# Substitutions in a minibinder against an SCP2 sterol-binding domain-containing protein

The target was an SCP2 sterol-binding domain-containing protein from Mesangiospermae.

Target sequence: MASSDLKSAALMDQMKAHFSTDAGKAITKKIGLVYQINIAPKKIGFNEEIYVVDLKKGEVTKGPYEGGKPDATFSFTDADFIKIATGKMNPQFAFMRGAMKVKGSLSAAQKFTPDIFPKPSKM

Starting minibinder sequence: SEEEEEKRMSAVKEFFRRLIKAKSKKEIEKAIEDLKKKQPKVYENNSEFIEEQAELLYSKGSPEKKKEFLEFIKKIESQ

Here is the predicted structure of the unmutated complex.
């Protein structure tokens, strides 16, 4: 169980576990990129916690990417990231509403899809 | 409302289409300025990204970059 001041920390743990499943392994293989995700408690750019979602290795780690330059970096508030990870807001919609800041390659950013997150469990 | 959300999506789609069609730096600057007025939060959160993509499209003129923009527009339209 992850601990953090952010609610998104639990979602990062769920994403890490997702990458060990058949569906998670399929999406890491399909995308094969490295994303950095910055989560702000209230306002993008302030007091952000940094996570790396490494879809080449199927890993989620806390802290800045030390293997070079990520293919894309996304910034969200904690509340908006939760909406995206739980399927209540898709990434393109988040970008259009200004709920998502994007840095890096447009092609890499476009591959950031809801499949990266586990589907809501009913089991 | 649903109408206001459609207006936001329309403004962003129009912006990227204007970038693809732009034939001068002034047309790109106008498109960015209009986006800033219509959707200031999108611009504020993404100004560096927007300016970089616009510069790459104009200065390099790459068919690959134009294709990226077209694919992005398609994804917006399918949402």
């Amino acid at each position: 169980m992850a601990s953090s001041d952010l609610k998104s920390a639990a979602l990062m743990d769920q994403m890490k576990a997702h990458f060990s499943t058949d569906a998670g392994k399929a999406i890491t293989k399909k995308i094969g990129l490295v994303y950095q995700i910055n989560i702000a408690p209230k306002k993008i750019g302030f007091n952000e916690e940094i996570y790396v979602v490494d879809l080449k290795k199927g890993e989620v780690t806390k802290g800045p990417y030390e293997g070079g330059k990520p293919d894309a970096t996304f910034s969200f508030t904690d509340a908006d990231f939760i909406k995206i990870a739980t399927g209540k807001m898709n990434p393109q919609f988040a970008f259009m509403r200004g709920a998502m800041k994007v840095k890096g390659s447009l092609s890499a950013a476009q591959k950031f899809t809801p499949d990266i997150f586990p589907k809501p469990s009913k089991m | 409302s649903e109408e206001e959300e459609e207006k936001r999506m329309s403004a962003v789609k129009e912006f990227f289409r204007r970038l693809i069609k732009a034939k001068s730096k002034k047309e790109i600057e106008k498109a960015i300025e209009d986006l800033k007025k219509k959707q200031p939060k999108v611009y504020e959160n993404n100004s560096e990204f927007i300016e970089e993509q616009a510069e790459l499209l104009y200065s390099k003129g790459s068919p690959e970059k134009k294709k990226e923009f077209l694919e992005f527009i398609k994804k917006i339209e399918s949402q």

All structures and binding effects were predicted in silico, and none was measured.

## V42I+E68H+E71K+I76A

V42I+E68H+E71K+I76A was evaluated against the starting design, and the predicted effect was neutral. Binder position 42 exchanged packing on target R97 for glancing contact with M96 and G98. Binder H68 lacked the packing on target S107 and the hydrogen bond to Q110 that E68 had made, and binder K71 had no stable partner. The smaller binder A76 still met target M96 and added Q92, so gains may have offset losses. The starting design remained the current lead.

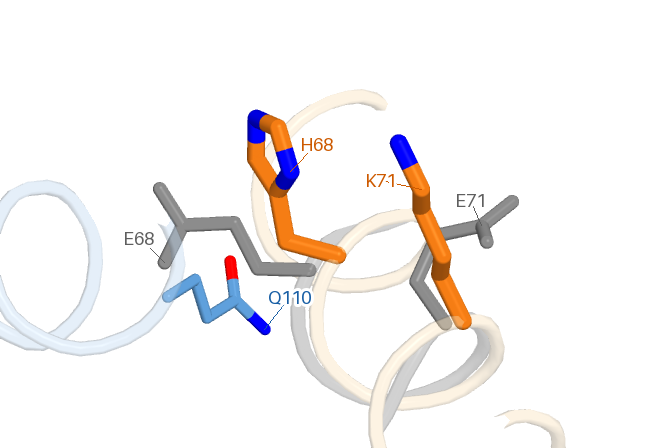
E68H+E71K near target Q110, with the old binder laid onto the new pose; old side chains are gray, new ones orange and target residues blue. Only one of the repeated predictions is pictured each time, with dashes for its possible hydrogen bonds; the text goes by what most predictions agree on, which may be fewer bonds.

## F16L+F72H+K75H

The F16L+F72H+K75H mutant was predicted to associate with the target less readily than the current lead. Binder F16 and F72 had both rested on target F95, the latter also on L106 and Q110, while binder K75 had hydrogen-bonded to the target Q110 backbone. No reliable complex emerged. Replacing both phenylalanines plausibly reduced hydrophobic burial, although the effects could not be separated.

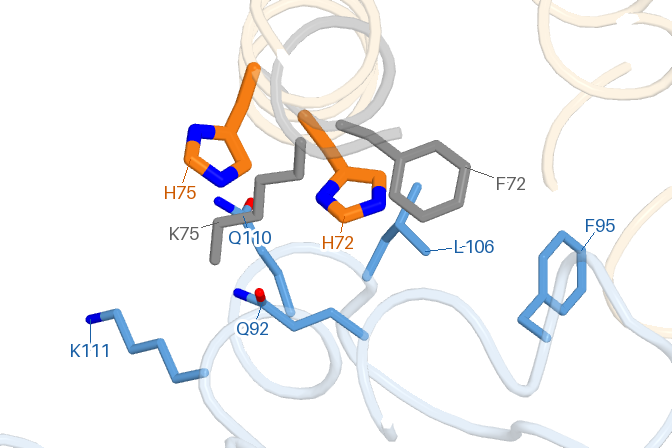
F72H+K75H with target Q92, F95, L106, Q110 and K111.

## E5D

In predicted binding, the E5D mutant was essentially unchanged. Binder E5, in helix 1, had lain against target F93 and formed a salt bridge with R97. The shorter aspartate kept the bridge and shifted its packing to R97, while binder Q79 picked up target F93. Either acid apparently served in this background, and E5 was retained.

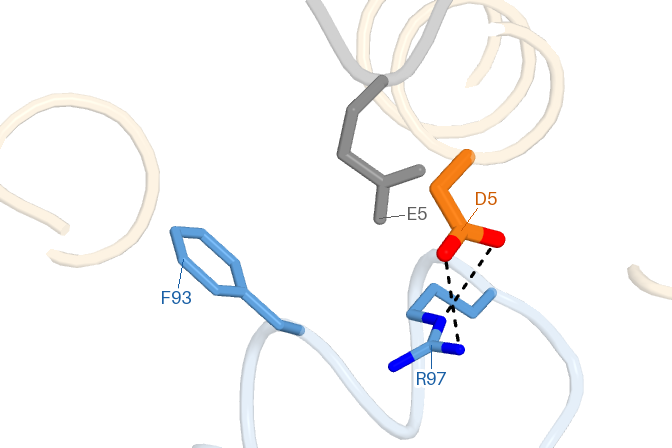
E5D with target F93 and R97.

## V42L+E68D+F72E+K75R

With V42L+E68D+F72E+K75R, binding was expected to decrease relative to the current lead. The mutant could not be placed on the target with confidence. A carboxylate at binder position 72, where a ring had covered target F95 and L106, was a likely liability. However, the other substitutions altered the partners of target R97, S107 and Q110 and may have contributed.

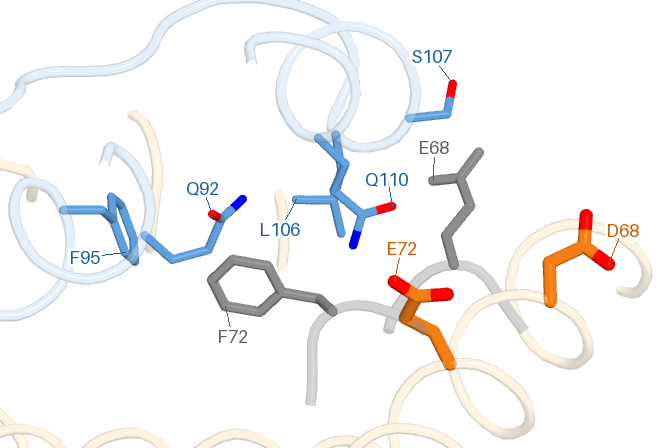
F72E+E68D laid onto the earlier design's pose, with target Q92, F95, L106, S107 and Q110.

## F72I

Judged against the current lead, the F72I mutant's predicted hold on the target was looser. Binder F72, in helix 4, had spanned target F95, L106 and Q110, and isoleucine gave no dependable binding mode. Because this lone substitution kept the position nonpolar, it suggested that hydrophobicity was insufficient and that the reach or flat face of an aromatic ring mattered.

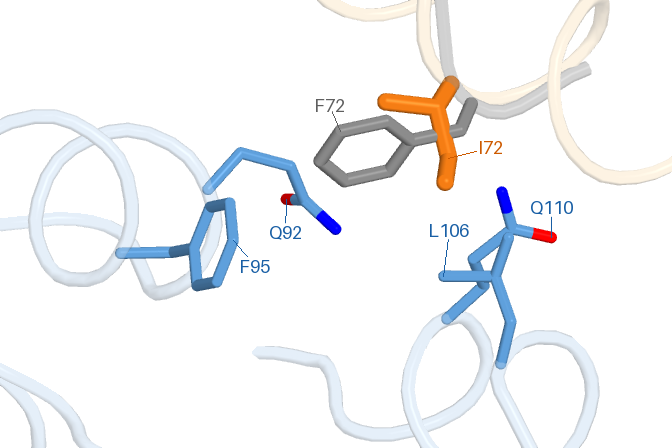
F72I laid onto the earlier design's pose, with target Q92, F95, L106 and Q110.

## E5D+E68H+I76W

For E5D+E68H+I76W, the computed verdict was a loss. The bound arrangement was uncertain. E5D had been tolerated alone and E68H within a combination, which cast suspicion on I76W: tryptophan may have been too bulky where binder I76 had met target M96. No mutant tested that substitution separately.

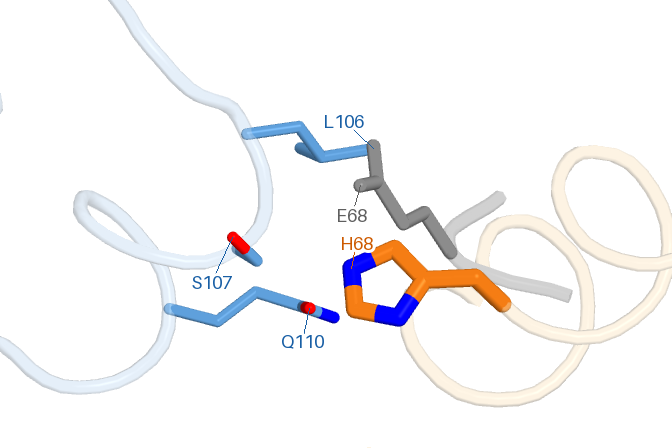
E68H with target L106, S107 and Q110.

## F69K

The F69K mutant was modelled as engaging the target less readily than the current lead. Binder F69, in helix 4, had leaned on target L106, and the lysine mutant had no well-defined placement. A flexible, charged side chain was probably a poor partner for that leucine, and may also have disturbed the binder's own packing.

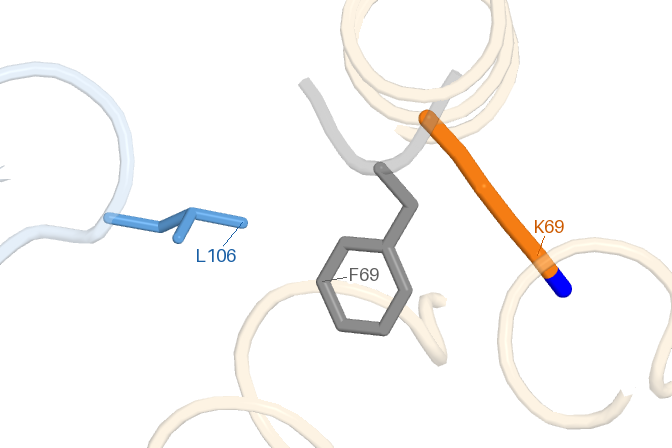
F69K laid onto the earlier design's pose, with target L106.

## Q53K

Predicted binding of the Q53K mutant was impaired. Binder Q53, in helix 3, had only grazed target G104 and L106, and no trustworthy complex was obtained with lysine. Such marginal contacts did not explain the loss, although a charge beside the nonpolar leucine may have been unfavorable.

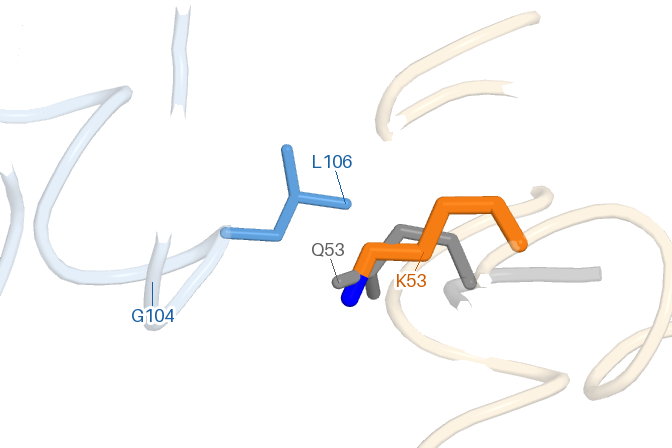
Q53K with target G104 and L106.

## E5R+E68D+F69Y+K75M

E5R+E68D+F69Y+K75M was expected to lower binding relative to the current lead. New contacts could not be assigned reliably. E5R replaced the salt-bridge partner of target R97 with a like charge, F69Y added a hydroxyl to the ring beside target L106, and K75M removed an amine able to bond to the target Q110 backbone. Any of these, or the shorter acid at binder position 68, could have been responsible.

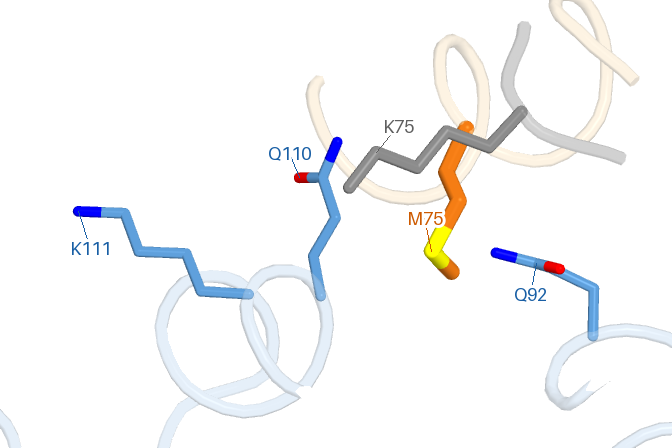
K75M with target Q92, Q110 and K111.

## N46F+F49G+E71Y

The N46F+F49G+E71Y mutant had a looser computed grip than the current lead. In helix 3, binder N46 had hydrogen-bonded to the backbone of target M100 and V102, and binder F49 had nestled against target F95, V102 and L106. Binder E71 had merely brushed target Q110. The mutant lacked a credible pose, plausibly because phenylalanine could not replace the amide's hydrogen bonds and glycine removed a ring while destabilizing the helix.

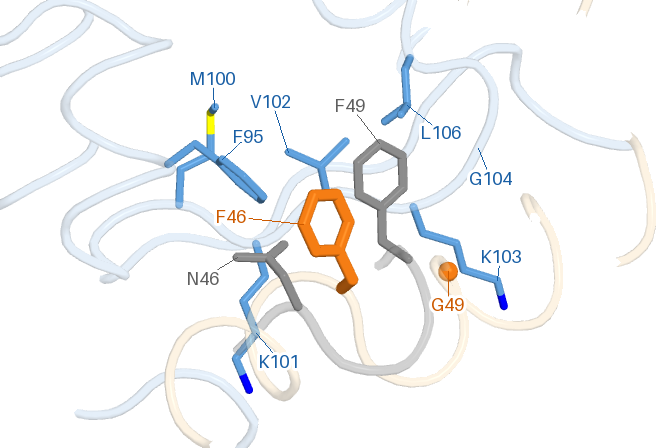
N46F+F49G with target F95, M100, K101, V102 and L106.

## K75F

For K75F, the predicted verdict was a large gain. Binder position 75, in helix 4, gave up its hydrogen bond to the target Q110 backbone and instead packed against target Q92 and Q110. A ring can lie along glutamine side chains, and it probably buried more surface than the mobile lysine had.

Elsewhere, binder K13 reached target M96, binder Q39 bonded to the M96 backbone, and binder Q53 settled on target L106, while some packing on target F93, F95 and G98 was lost. This mutant replaced the starting design as the current lead.

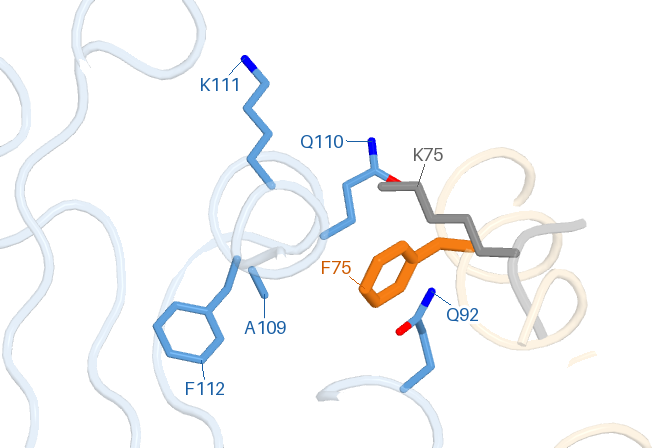
K75F with target Q92, A109, Q110, K111 and F112.

## E5L+Q39W+F49I+E68K

The E5L+Q39W+F49I+E68K mutant was predicted to associate far less readily than the current lead. In that lead, binder E5 had paired with target R97, binder Q39 had bonded to the target M96 backbone, and binder E68 had hydrogen-bonded to target S107. Replacing these polar groups together with the binder F49 ring left no convincing complex, and the loss could not be traced to one substitution.

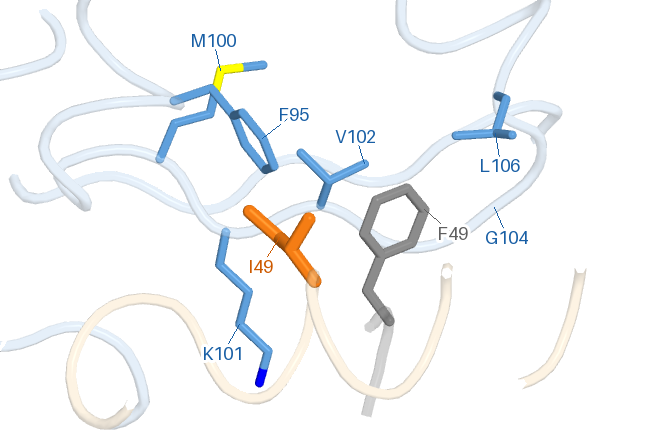
F49I laid onto the earlier design's pose, with target F95, M100, K101, V102, G104 and L106.

## E5D+N45V+E71K

Modelled binding was impaired in the E5D+N45V+E71K mutant. Binder N45, in helix 3, had hydrogen-bonded to the backbone of target G98, whereas valine only rested against G98 and K101. Binder D5 kept the bridge to target R97, and binder position 71 stayed peripheral. Binder K13 and Q39 also lost their contacts with target M96, as did binder F16 with target F95. The missing backbone bonds offered one possible explanation, and the mutant was not kept.

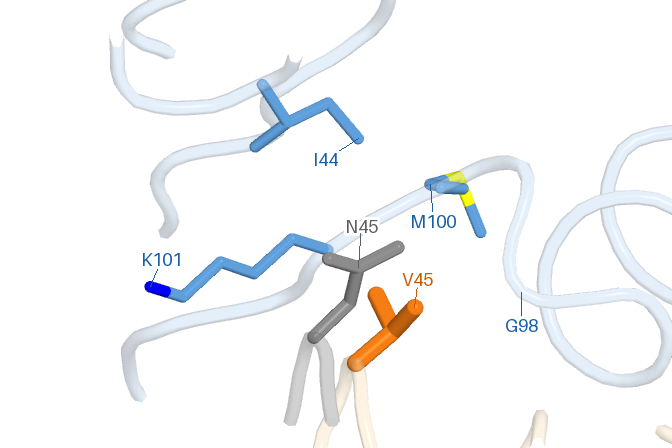
N45V with target I44, G98, M100 and K101.

## M9V+E64K+E68D+I76L

With M9V+E64K+E68D+I76L, binding was expected to increase relative to the current lead. Binder I76 had only skimmed the target in that lead, whereas L76 packed against target F95 and M96. Binder V9 preserved the methionine's contacts with target F93 and M96. Binder D68 lost the hydrogen bonds to target S107, and binder position 64 had no lasting contact before or after.

Packing of binder E5 on target F93 and of binder N46 on target F95 returned. A closer nonpolar fit may have outweighed the lost bonds, although no substitution was isolated. All four were carried forward.

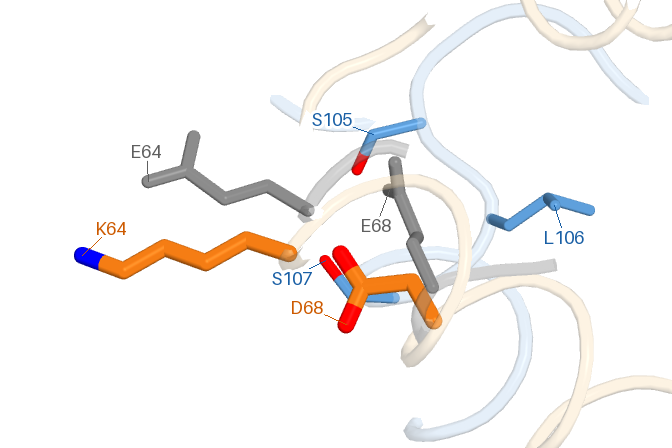
E68D+E64K with target S105, L106 and S107.

## E5D revisited

Judged against the current lead, the E5D mutant's predicted hold was far looser. Binder D5 retained both the packing on target F93 and the salt bridge with R97, so local contacts did not explain the result. Farther away, binder Q39 and V42 lost their contacts with target M96, possibly because the shorter acid shifted the binder. A substitution that had been neutral in the starting design was thus costly here, and E5 stayed.

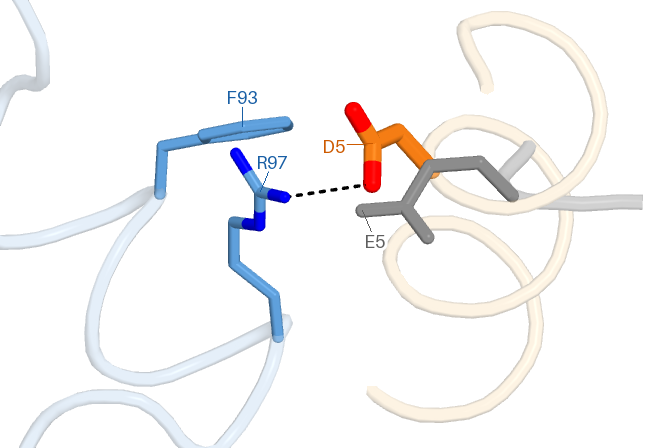
E5D alongside target F93 and R97.

## L57A

L57A was evaluated next, and the computed verdict was a gain. Neither leucine nor alanine at this helix 3 position made persistent contact with the target. The only added packing was between binder V12 and target F95. The effect was presumably indirect, perhaps because a smaller, helix-favoring residue let the binder's helices settle differently. The mutant became the current lead.

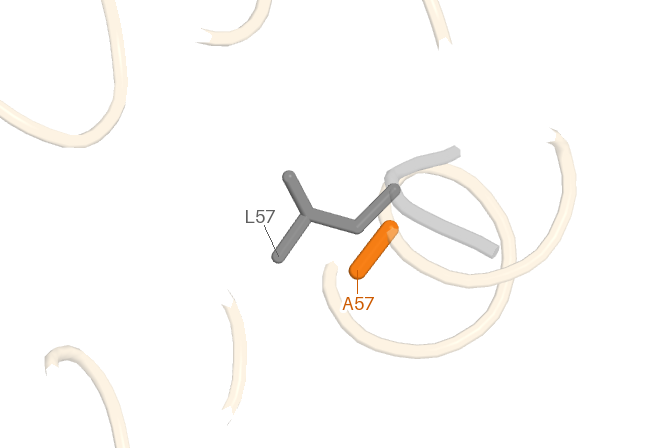
L57A, with no target residue near enough to be drawn.

## V12Y

The V12Y mutant was predicted to associate much less readily than the current lead. Tyrosine still lay on target F95 and M96, but its helix 1 neighbors disengaged: binder E5 lost its salt bridge to target R97, and binder K13 and F16 left target M96 and F95, respectively. New polar contacts from helix 3, including a bridge from binder E48 to target K103, evidently did not compensate. The large ring may have wedged helix 1 away, and valine was retained.

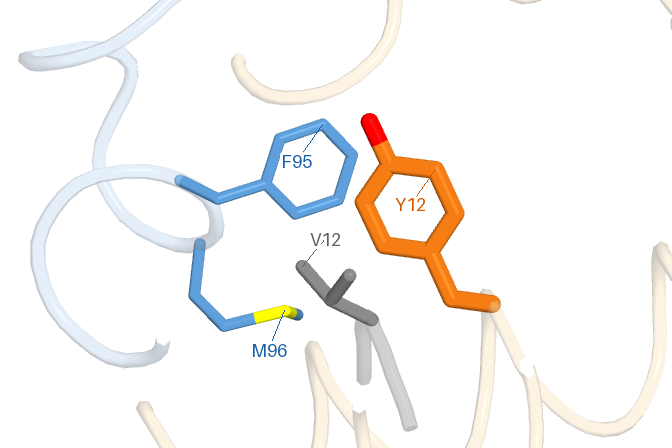
V12Y with target F95 and M96.

## Q39L+V42L+F72Y

Predicted binding was improved in the Q39L+V42L+F72Y mutant. Binder Y72 kept the ring's contacts with target L106 and Q110, left F95, and gained packing and a hydrogen bond with Q92. Binder L42 covered target F95 as well as M96, while binder L39, in a loop, gave up the bond to the target M96 backbone.

Binder R8 moved against target M96 and R97, despite sharing the latter's charge. Binder V12 and F16 lost target F95, and binder K13 lost target M96. The added hydroxyl and the longer reach at position 42 may both have helped, but their contributions were not separated. All three substitutions were kept.

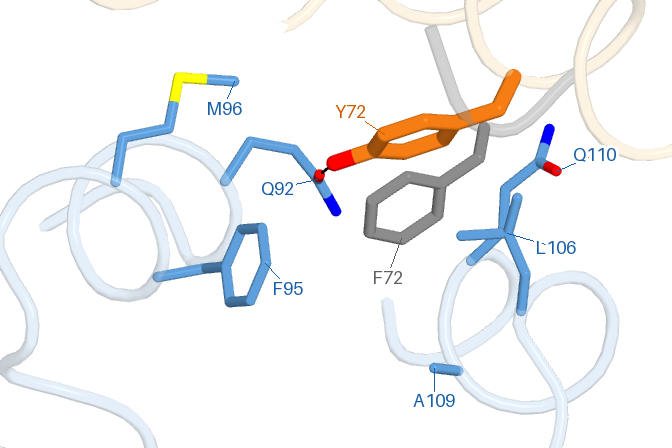
F72Y with target Q92, F95, M96, L106, A109 and Q110.

## M9V+Q39L+V42L+L57A+E64K+E68D+F72Y+K75F+I76L

The best design overall combined these substitutions. It had a confidently modelled interface and was predicted to bind far better than the starting design.

Final sequence: SEEEEEKRVSAVKEFFRRLIKAKSKKEIEKAIEDLKKKLPKLYENNSEFIEEQAELAYSKGSPKKKKDFLEYIKFLESQ

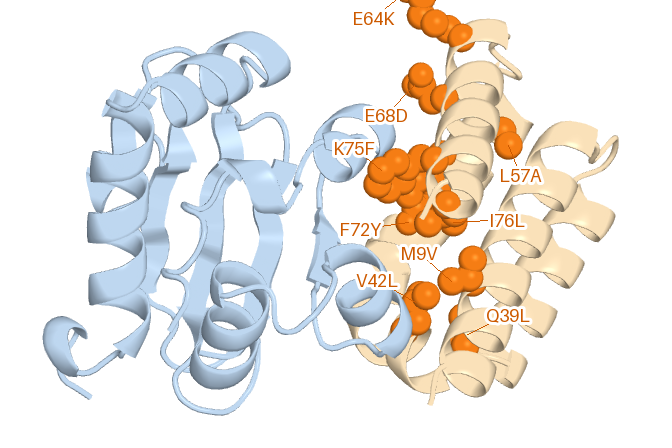
The whole final complex, with the target pale blue, the binder pale orange and side chains that differ from the start as orange spheres.

The predictions favored a binder that covered the nonpolar target residues F93, F95, M96, V102 and L106. Aliphatic side chains at binder positions 9, 12, 42 and 76 surrounded target M96, while binder F16, F49 and F69 gathered on target L106. Aromatic rings at binder positions 72 and 75 suited target Q92 and Q110, with K75F giving the largest isolated gain. Polar anchoring came from binder E5, paired with target R97, and from binder N45 and N46, which bonded to the target backbone at G98, M100 and V102. Away from the interface, alanine was preferred to leucine at binder position 57.

The predictions disfavored lysine at binder positions 53 and 69, isoleucine at 72, a bulky tyrosine at 12 and, depending on background, a shorter acid at 5. Tryptophan at 76 and replacements of binder N45, N46 or F49 also accompanied losses, although only in combinations, which made them less certain things to avoid.